The antibody Fv covered a mostly β-strand surface of a DUF3757 domain-containing protein from Pseudomonas, where exposed aromatic and aliphatic side chains lay among acidic residues and arginines.

Target sequence: MKLKQLVLGVAVMLSGQAWANVTEYCPSPSDIKEAAPGVYKAPTASGDGEWYGVSQTGQGPVGEFELAIFAPHKDVEGETAIGEVLRCGYKLQKGGAVDMHFKREGVVASIETNGPWEEWNSRYYCDNKKVRGCAFKEVVRASKR

Starting Fv: VH: QVQLQESGPGLVKPSETLSLTCTVSGFSSSSHADHWVRQAPGKGLEWLGVIDPFGDTVYNTPFTSRLTISVDTSKNQFSLKLSSVTAADTAVYYCARGPHRSFVHWGQGTLVTVSS VL: EIVLTQSPDFQSVTPKEKVTITCRASQSVGRRLHWYQQKPDQSPKLLIKHANELESGIPSRFSGSGSGTDFTLTINSLEAEDAATYYCQQYGNDIITFGQGTKLEIK

Here is the predicted structure of the unmutated complex.
């Protein structure tokens, strides 16, 4: 099962610490598969969790990447922001759009503010269409206490 | 296929409120923001403001005290209200929509004349 | 406020020529600059995103370059349908502004 390969990659990292080093990306259009009409999925780089989206406006193959949006949890005072990637947005080839959401429990995102993520009105936006152009680091929050 | 259409009165009296609605048809993207832009006759484009997909607004500085942009998601519409208008507010008003502060989709524009 | 100043205001041009329009920002906007075309009695149309990315469906004779404060729109081998007014637009801060426009007419 492909999930087992991804889990194996995470297991290799556990002893050193899997806290903040896995780099994730808005998935390339070719990696996003329509699992049911208007329902889309893509694998994560870590092998844990998934990219998931439901289109309210269309169906069929995913087309061009448009825009990713990140919301910091608090005011940013350096070259790194901690927060949530709210969505990675794509056009659909036959019309409509889909927003893909990063789903992994206990994990938030870290972006570099001096890279392709551009601040506007207290949020960060990335529309870099190069492969892996909108990258973030997974940050594992401490277990609940 | 996204289409935008402005609607509202073409004539407004000085000191009254200019009110326009943009109806969006086709589809709605939760990543796009909705803008109003105007163009006085024979002049260039002037950005008025935006409402983003999170409901937050940013207004161009000269309009912060007079402009309200709002959205009605149930009708797939967004609106402009510009209070205390003068002849200087006579323009073609466009609604526009797009990602990342770009205006990919435009309405056809509606002329609003401010005259006694 | 970030002011965009275009040059020239107006240019009468011959088909097949290369045309260059400049846009200068009053402070750096990085690559946060777009170009639009507006034909008479029409809505503007997006041509170039992020200084140099051609929008889908736009002919390849259009190109953009620049970063920071100095930007250029180039039309290689001008065609008659390119007669229009061209605007640059920035979003280097929260307030969006346009340049004053550059009108191209065909001789």
């Amino acid at each position: 099962m492909k999930l087992k390969q991804l889990v194996l990659g995470v297991a290799v990292m556990l002893s050193g610490q899997a806290w903040a080093n896995v780099t994730e990306y808005c998935p390339s259009p070719s990696d996003i598969k329509e699992a049911a009409p208007g329902v889309y999925k893509a694998p994560t780089a870590s092998g844990d969790g998934e990219w998931y989206g439901v289109s309210q406006t269309g169906q069929g193959p995913v087309g061009e990447f448009e825009l990713a949006i990140f919301a910091p949890h608090k005011d940013v005072e350096g070259e790194t922001a901690i927060g949530e990637v709210l969505r990675c947005g794509y056009k659909l080839q036959k019309g409509g759009a889909v927003d893909m959401h990063f789903k992994r429990e206990g994990v938030v995102a870290s972006i570099e503010t001096n890279g392709p993520w551009e601040e506007w009105n207290s949020r960060y936006y990335c529309d870099n269409k190069k492969v892996r152009g909108c990258a973030f680091k997974e940050v594992v929050r401490a277990s609940k206490r | 296929q996204v289409q935008l259409q402005e609607s509202g009165p073409g004539l407004v009296k000085p000191s009254e409120t200019l009110s326009l609605t943009c109806t969006v048809s086709g589809f709605s993207s939760s990543s796009h923001a909705d803008h109003w832009v105007r163009q006085a006759p024979g002049k260039g484009l002037e950005w008025l403001g935006v409402i983003d997909p999170f409901g937050d607004t940013v207004y161009n500085t000269p309009f912060t005290s007079r402009l309200t942009i709002s959205v009605d998601t149930s009708k797939n519409q967004f609106s402009l209200k510009l209070s205390s208008v003068t002849a200087a507010d006579t323009a073609v008003y466009y609604c526009a929509r797009g990602p990342h502060r770009s205006f990919v989709h435009w309405g056809q524009g509606t002329l609003v004349t401010v005259s006694s | 406020e970030i002011v965009l100043t275009q040059s020239p205001d107006f240019q009468s041009v011959t088909p097949k020529e290369k045309v260059t329009i400049t846009c200068r920002a009053s402070q750096s906007v990085g690559r946060r600059l777009h170009w639009y075309q507006q034909k008479p009695d029409q809505s503007p149309k997006l041509l170039i995103k992020h200084a140099n990315e051609l929008e889908s469906g736009i002919p390849s004779r259009f190109s953009g370059s620049g970063s920071g404060t100095d930007f250029t729109l180039t039309i290689n081998s001008l065609e008659a349908e390119d007669a229009a007014t061209y605007y640059c637009q920035q979003y280097g801060n929260d307030i969006i502004t346009f340049g004053q426009g550059t009108k191209l007419e065909i001789k």

All structures and effects on binding described here were computed, with none measured in an experiment. Numbering is sequential along each chain, and residues without a heavy-chain or light-chain label belong to the target. Each mutant was compared with the template, the best design up to that point, and its swaps were kept only if it ranked higher.

## Mutant 1

Heavy-chain V58Q + light-chain D94E ranked lower than the starting design. The valine had rested against Trp120 and Asn121, whereas glutamine only grazed Asn121. The glutamate traded a hydrogen bond to the Asn121 backbone for a backbone bond with Trp120. Lost nonpolar packing was a plausible cost.

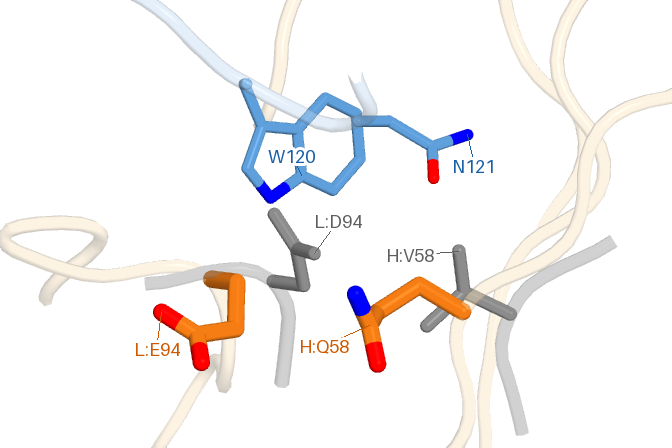
Light-chain D94E and heavy-chain V58Q near Trp120 and Asn121, with old side chains gray, new ones orange and target residues blue. In every panel, a dashed line is a polar contact in that particular model; the text follows the consensus of the predictions, so the two can differ.

## Mutant 2

Heavy-chain S31R + F54L + light-chain R32I was a far poorer predicted binder. In the template, serine hydrogen-bonded to Asp99, phenylalanine lay against Ile69, Leu86, Arg87 and Arg123, and arginine paired with Glu118. The mutant could not be placed reliably, so no new contacts explained the drop.

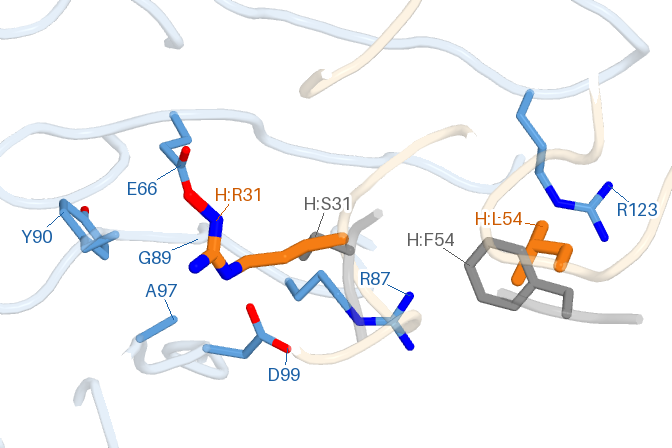
Heavy-chain S31R + F54L with Glu66, Arg87, Asp99 and Arg123.

## Mutant 3

Light-chain K49A + E53T left the ranking essentially unchanged. Alanine removed a positive charge close to Lys129, which the glutamate had only brushed, and neither new residue held a contact. This edge of the site seemed to matter little.

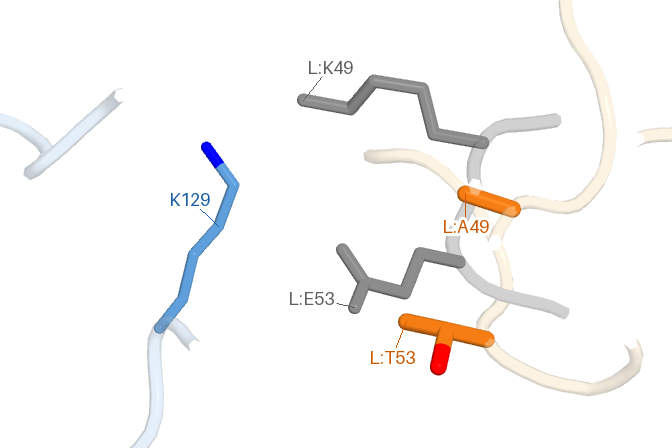
Light-chain K49A + E53T beside Lys129.

## Mutant 4

Heavy-chain S31N + R101M ranked higher and became the template. Asparagine kept serine's hydrogen bond to Asp99, added one to Arg87 and lay against Ile69. Methionine covered Trp120 as arginine had, but without a charge. Either swap may have helped, even though light-chain Arg32 lost its salt bridge to Glu118.

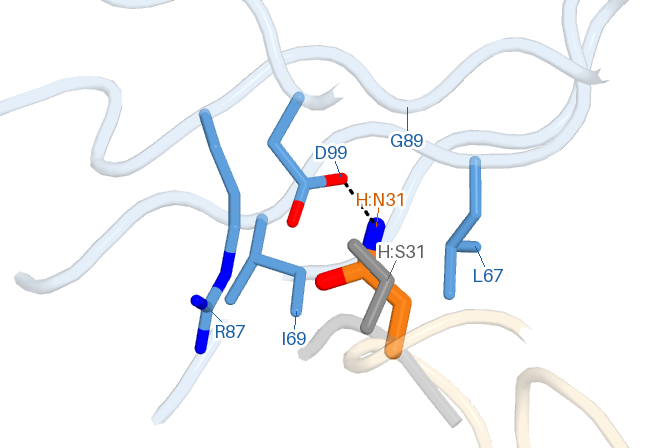
Heavy-chain S31N among Leu67, Ile69, Arg87 and Asp99.

## Mutant 5

Heavy-chain M101E + light-chain R32E + Y91N ranked far lower. The original residues had covered Trp120 and hydrogen-bonded to Glu118 and the Glu119 backbone. No dependable binding geometry emerged for the mutant, but new carboxylates near this acidic strand would be expected to repel it.

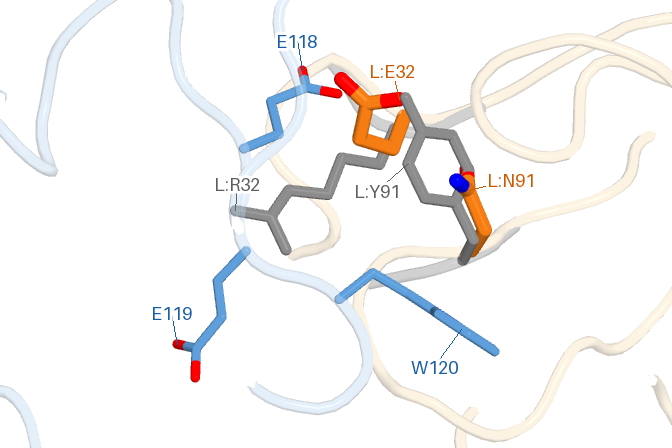
Light-chain R32E + Y91N laid onto the template's pose beside Glu118, Glu119 and Trp120.

## Mutant 6

Heavy-chain N31Q + H32W + light-chain R32H made a much poorer predicted binder. Glutamine still reached Arg87 but lost Asp99, and tryptophan touched Glu66 without histidine's hydrogen bond. The new light-chain histidine scarcely reached Glu118 and lacked arginine's bond to the Glu119 backbone. Any of these polar losses could have contributed.

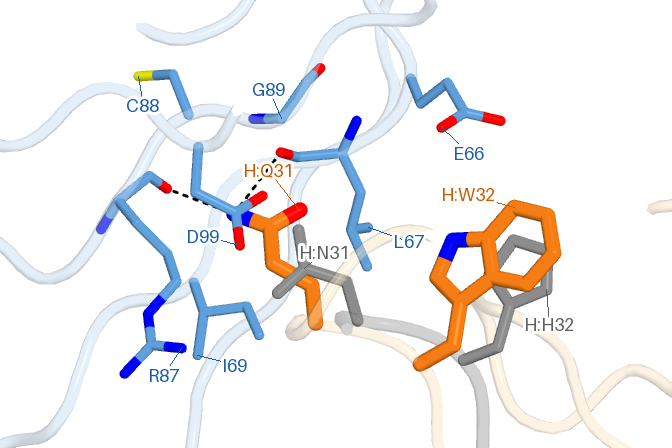
Heavy-chain N31Q + H32W with Glu66, Leu67, Arg87 and Asp99.

## Mutant 7

With heavy-chain M101Y + light-chain R32T, the design ranked lower. Tyrosine retained the Trp120 contact and added packing and a hydrogen bond with Tyr125. Threonine, however, gave up nearly all of arginine's hold on Glu118 and Glu119, making it the likelier cause.

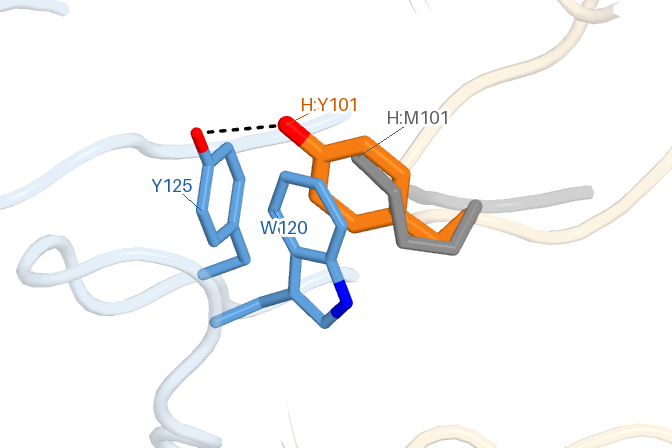
Heavy-chain M101Y next to Trp120 and Tyr125.

## Mutant 8

Heavy-chain H100I + light-chain D94N was a better predicted binder, and both swaps were carried forward. Isoleucine stayed on Tyr125 while losing histidine's contacts with Leu67 and Asp127. Asparagine preserved the Asn121 contacts and added a backbone hydrogen bond with Trp120. Nonpolar packing on the tyrosine ring, or less negative charge near the acidic strand, may have helped.

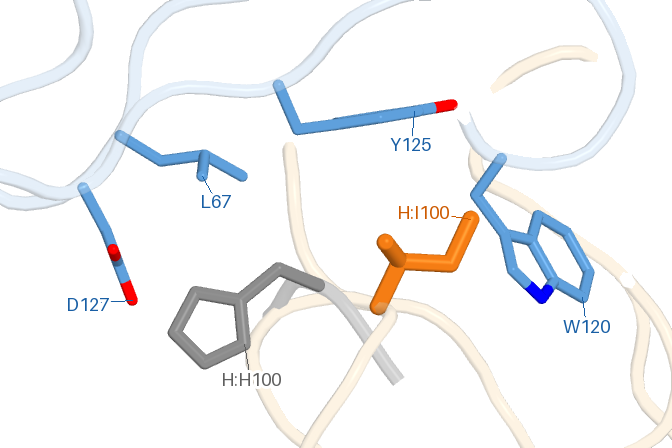
Heavy-chain H100I with Leu67, Trp120, Tyr125 and Asp127.

## Mutant 9

Heavy-chain F27S + D56I ranked below the new template. Serine lost phenylalanine's packing across Thr57, Gly95 and Gly96, where glycines leave room for a flat ring. Isoleucine could not replace aspartate's salt bridge to Arg123, and heavy-chain His32 also let go of Glu66. These losses probably added up.

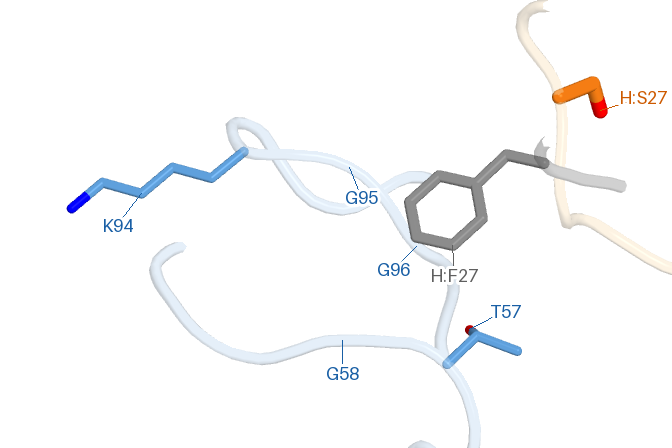
Heavy-chain F27S near Thr57, Gly95 and Gly96.

## Mutant 10

Light-chain Y91N + N94W gave a poorer predicted binder. The new asparagine hydrogen-bonded to Glu118 without tyrosine's packing. Tryptophan spread over Glu119, Trp120 and Asn121 and bonded to Glu119, but the backbone hydrogen bonds disappeared, as did heavy-chain His32's contact with Glu66. The added contacts apparently did not compensate.

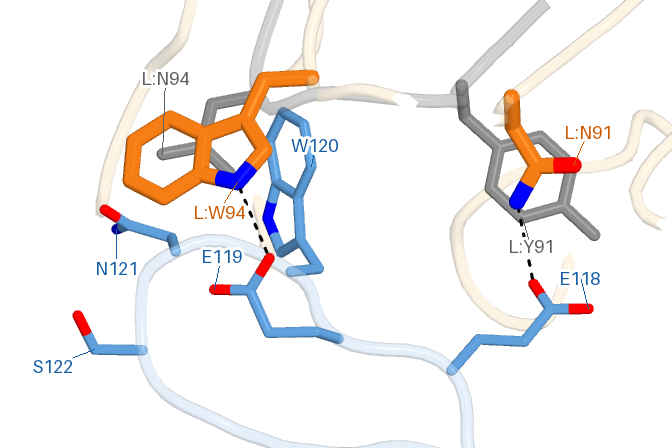
Light-chain Y91N + N94W along Glu118, Glu119, Trp120 and Asn121.

## Mutant 11

Heavy-chain H32Y + D52N ranked much lower. Tyrosine kept histidine's hydrogen bond to Glu66, though not its packing. Asparagine lost the salt bridge to Arg123 and made only glancing contacts, so giving up an ion pair with nothing in return was a likely cause.

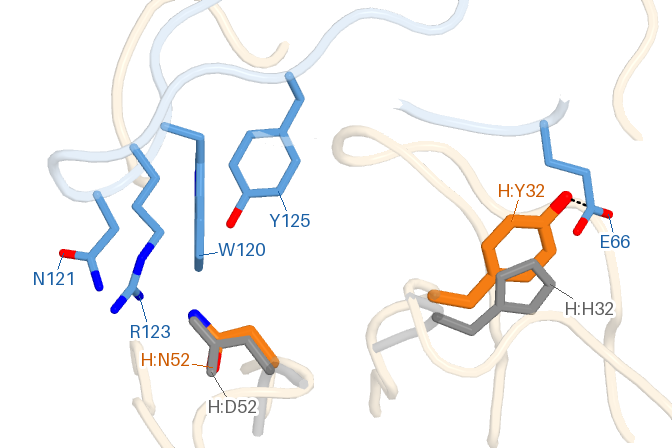
Heavy-chain H32Y + D52N with Glu66, Trp120, Arg123 and Tyr125.

## Mutant 12

Heavy-chain S28L + D52L + F54L ranked higher and took over as the template. The Arg123 salt bridge was lost again, but heavy-chain Leu52 settled against Trp120, suggesting that hydrophobic packing could substitute for it. Heavy-chain Leu54 kept only Ile69 of phenylalanine's partners, and heavy-chain Leu28, like the serine before it, made no lasting contact. Heavy-chain Ser30 also gained hydrogen bonds to Arg87. No single swap could be credited.

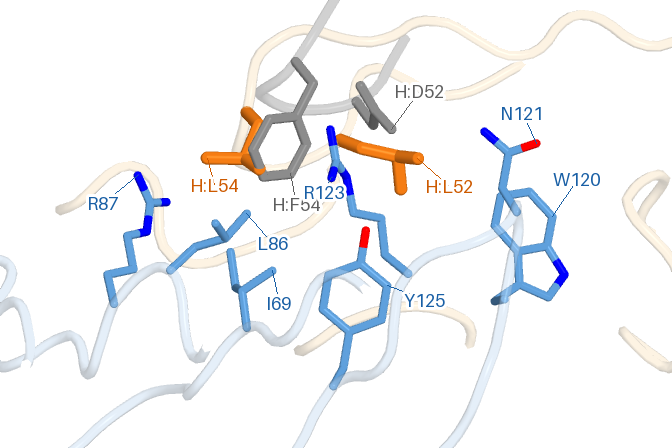
Heavy-chain D52L + F54L among Ile69, Arg87, Trp120 and Arg123.

## Mutant 13

Heavy-chain H32Y + A33D + P99I ranked about level with the template. Tyrosine preserved the Glu66 hydrogen bond, isoleucine touched Asp127 as proline had, and aspartate, like alanine, found no partner. Heavy-chain Asn31 exchanged its bond to Asp99 for one to Glu66, apparently an even trade.

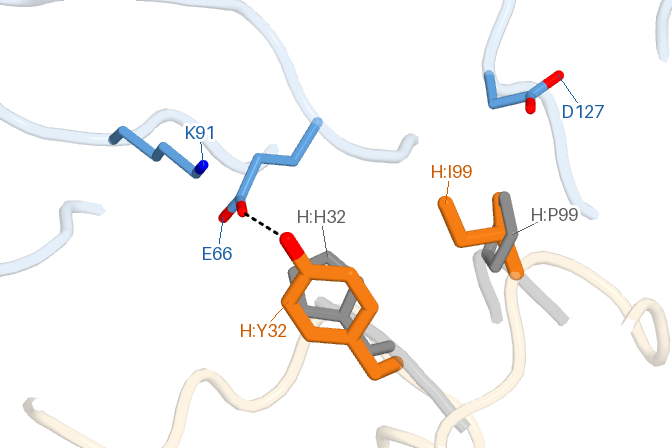
Heavy-chain H32Y + P99I near Glu66, Lys91 and Asp127.

## Mutant 14

Heavy-chain S30E + N31K was a far poorer predicted binder. Both original residues had hydrogen-bonded to Arg87. Glutamate lay against Thr57 instead, while lysine formed a salt bridge with Asp99 but brought its charge close to Arg87. Repulsion and lost hydrogen bonds probably outweighed the new ion pair.

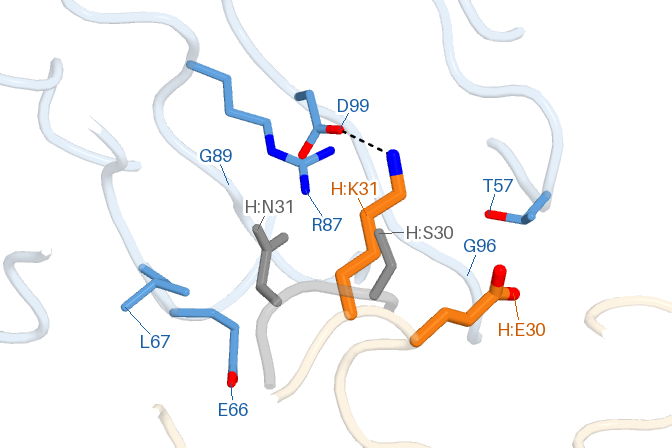
Heavy-chain S30E + N31K with Thr57, Arg87 and Asp99.

## Mutant 15

Heavy-chain H32Y + D34Y made no appreciable difference to the ranking. Tyrosine again stood in for histidine at Glu66, and heavy-chain position 34 stayed out of contact. Together with mutant 13, this pointed to D52N as the main liability in mutant 11, although the template differed.

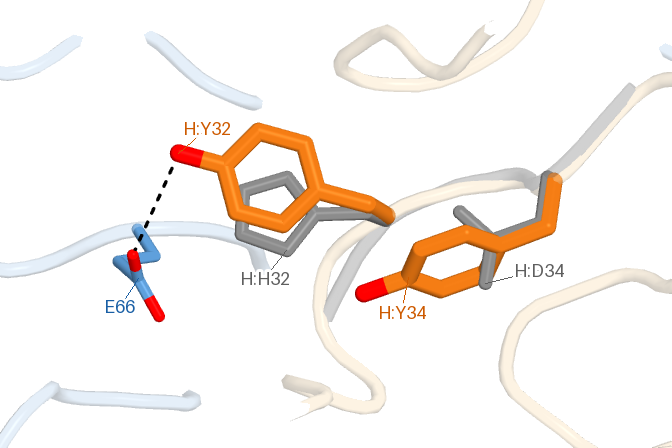
Heavy-chain H32Y + D34Y with Glu66.

## Mutant 16

After heavy-chain L28T + light-chain E55I, the design ranked about the same. Neither position engaged the target steadily before or after, consistent with that tolerance.

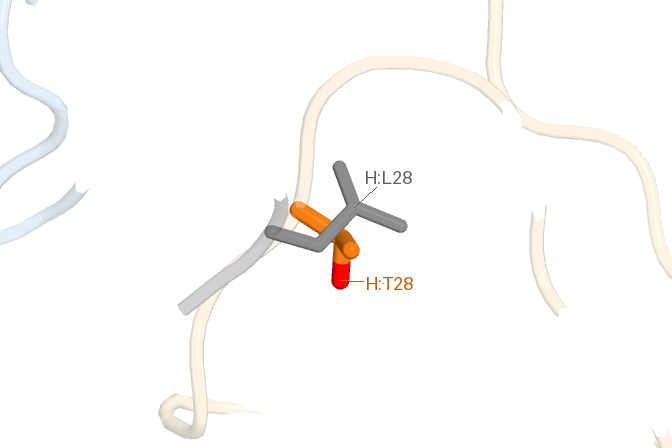
Heavy-chain L28T, with no target residue near enough to draw.

## The resulting design

The best design was mutant 12, carrying heavy-chain S28L + S31N + D52L + F54L + H100I + R101M and light-chain D94N. It was a far better predicted binder than the starting Fv, with a confidently modelled interface.

Final Fv: VH: QVQLQESGPGLVKPSETLSLTCTVSGFLSSNHADHWVRQAPGKGLEWLGVILPLGDTVYNTPFTSRLTISVDTSKNQFSLKLSSVTAADTAVYYCARGPIMSFVHWGQGTLVTVSS VL: EIVLTQSPDFQSVTPKEKVTITCRASQSVGRRLHWYQQKPDQSPKLLIKHANELESGIPSRFSGSGSGTDFTLTINSLEAEDAATYYCQQYGNNIITFGQGTKLEIK

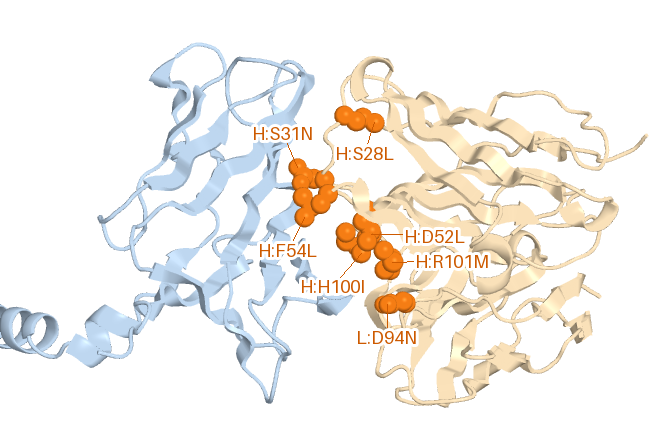
The final complex, with the target pale blue, the binder pale orange and side chains that differ from the start as orange spheres.

## What the predictions favored

Because swaps always came in groups, preferences at single positions were inferred. The predictions favored nonpolar cover for the target's hydrophobic side chains: heavy-chain Leu52, Val58 and Met101 on Trp120, heavy-chain Leu54 on Ile69, and heavy-chain Ile100 on Leu67 and Tyr125. Heavy-chain Phe27 supplied a ring over Gly95 and Gly96.

Around Arg87 and Asp99, they favored small, neutral hydrogen-bonding residues, namely heavy-chain Ser30 and Asn31. Either histidine or tyrosine at heavy-chain position 32 served Glu66. The stretch from Glu118 to Asn121 was best matched by light-chain Arg32, Tyr91 and Asn94, which provided positive charge, aromatic packing and backbone hydrogen bonds.

The predictions argued against long or positive side chains at heavy-chain position 31, replacing light-chain Arg32 or Tyr91, adding acids near Glu118, and giving up a salt bridge to Arg123 without gaining packing in its place.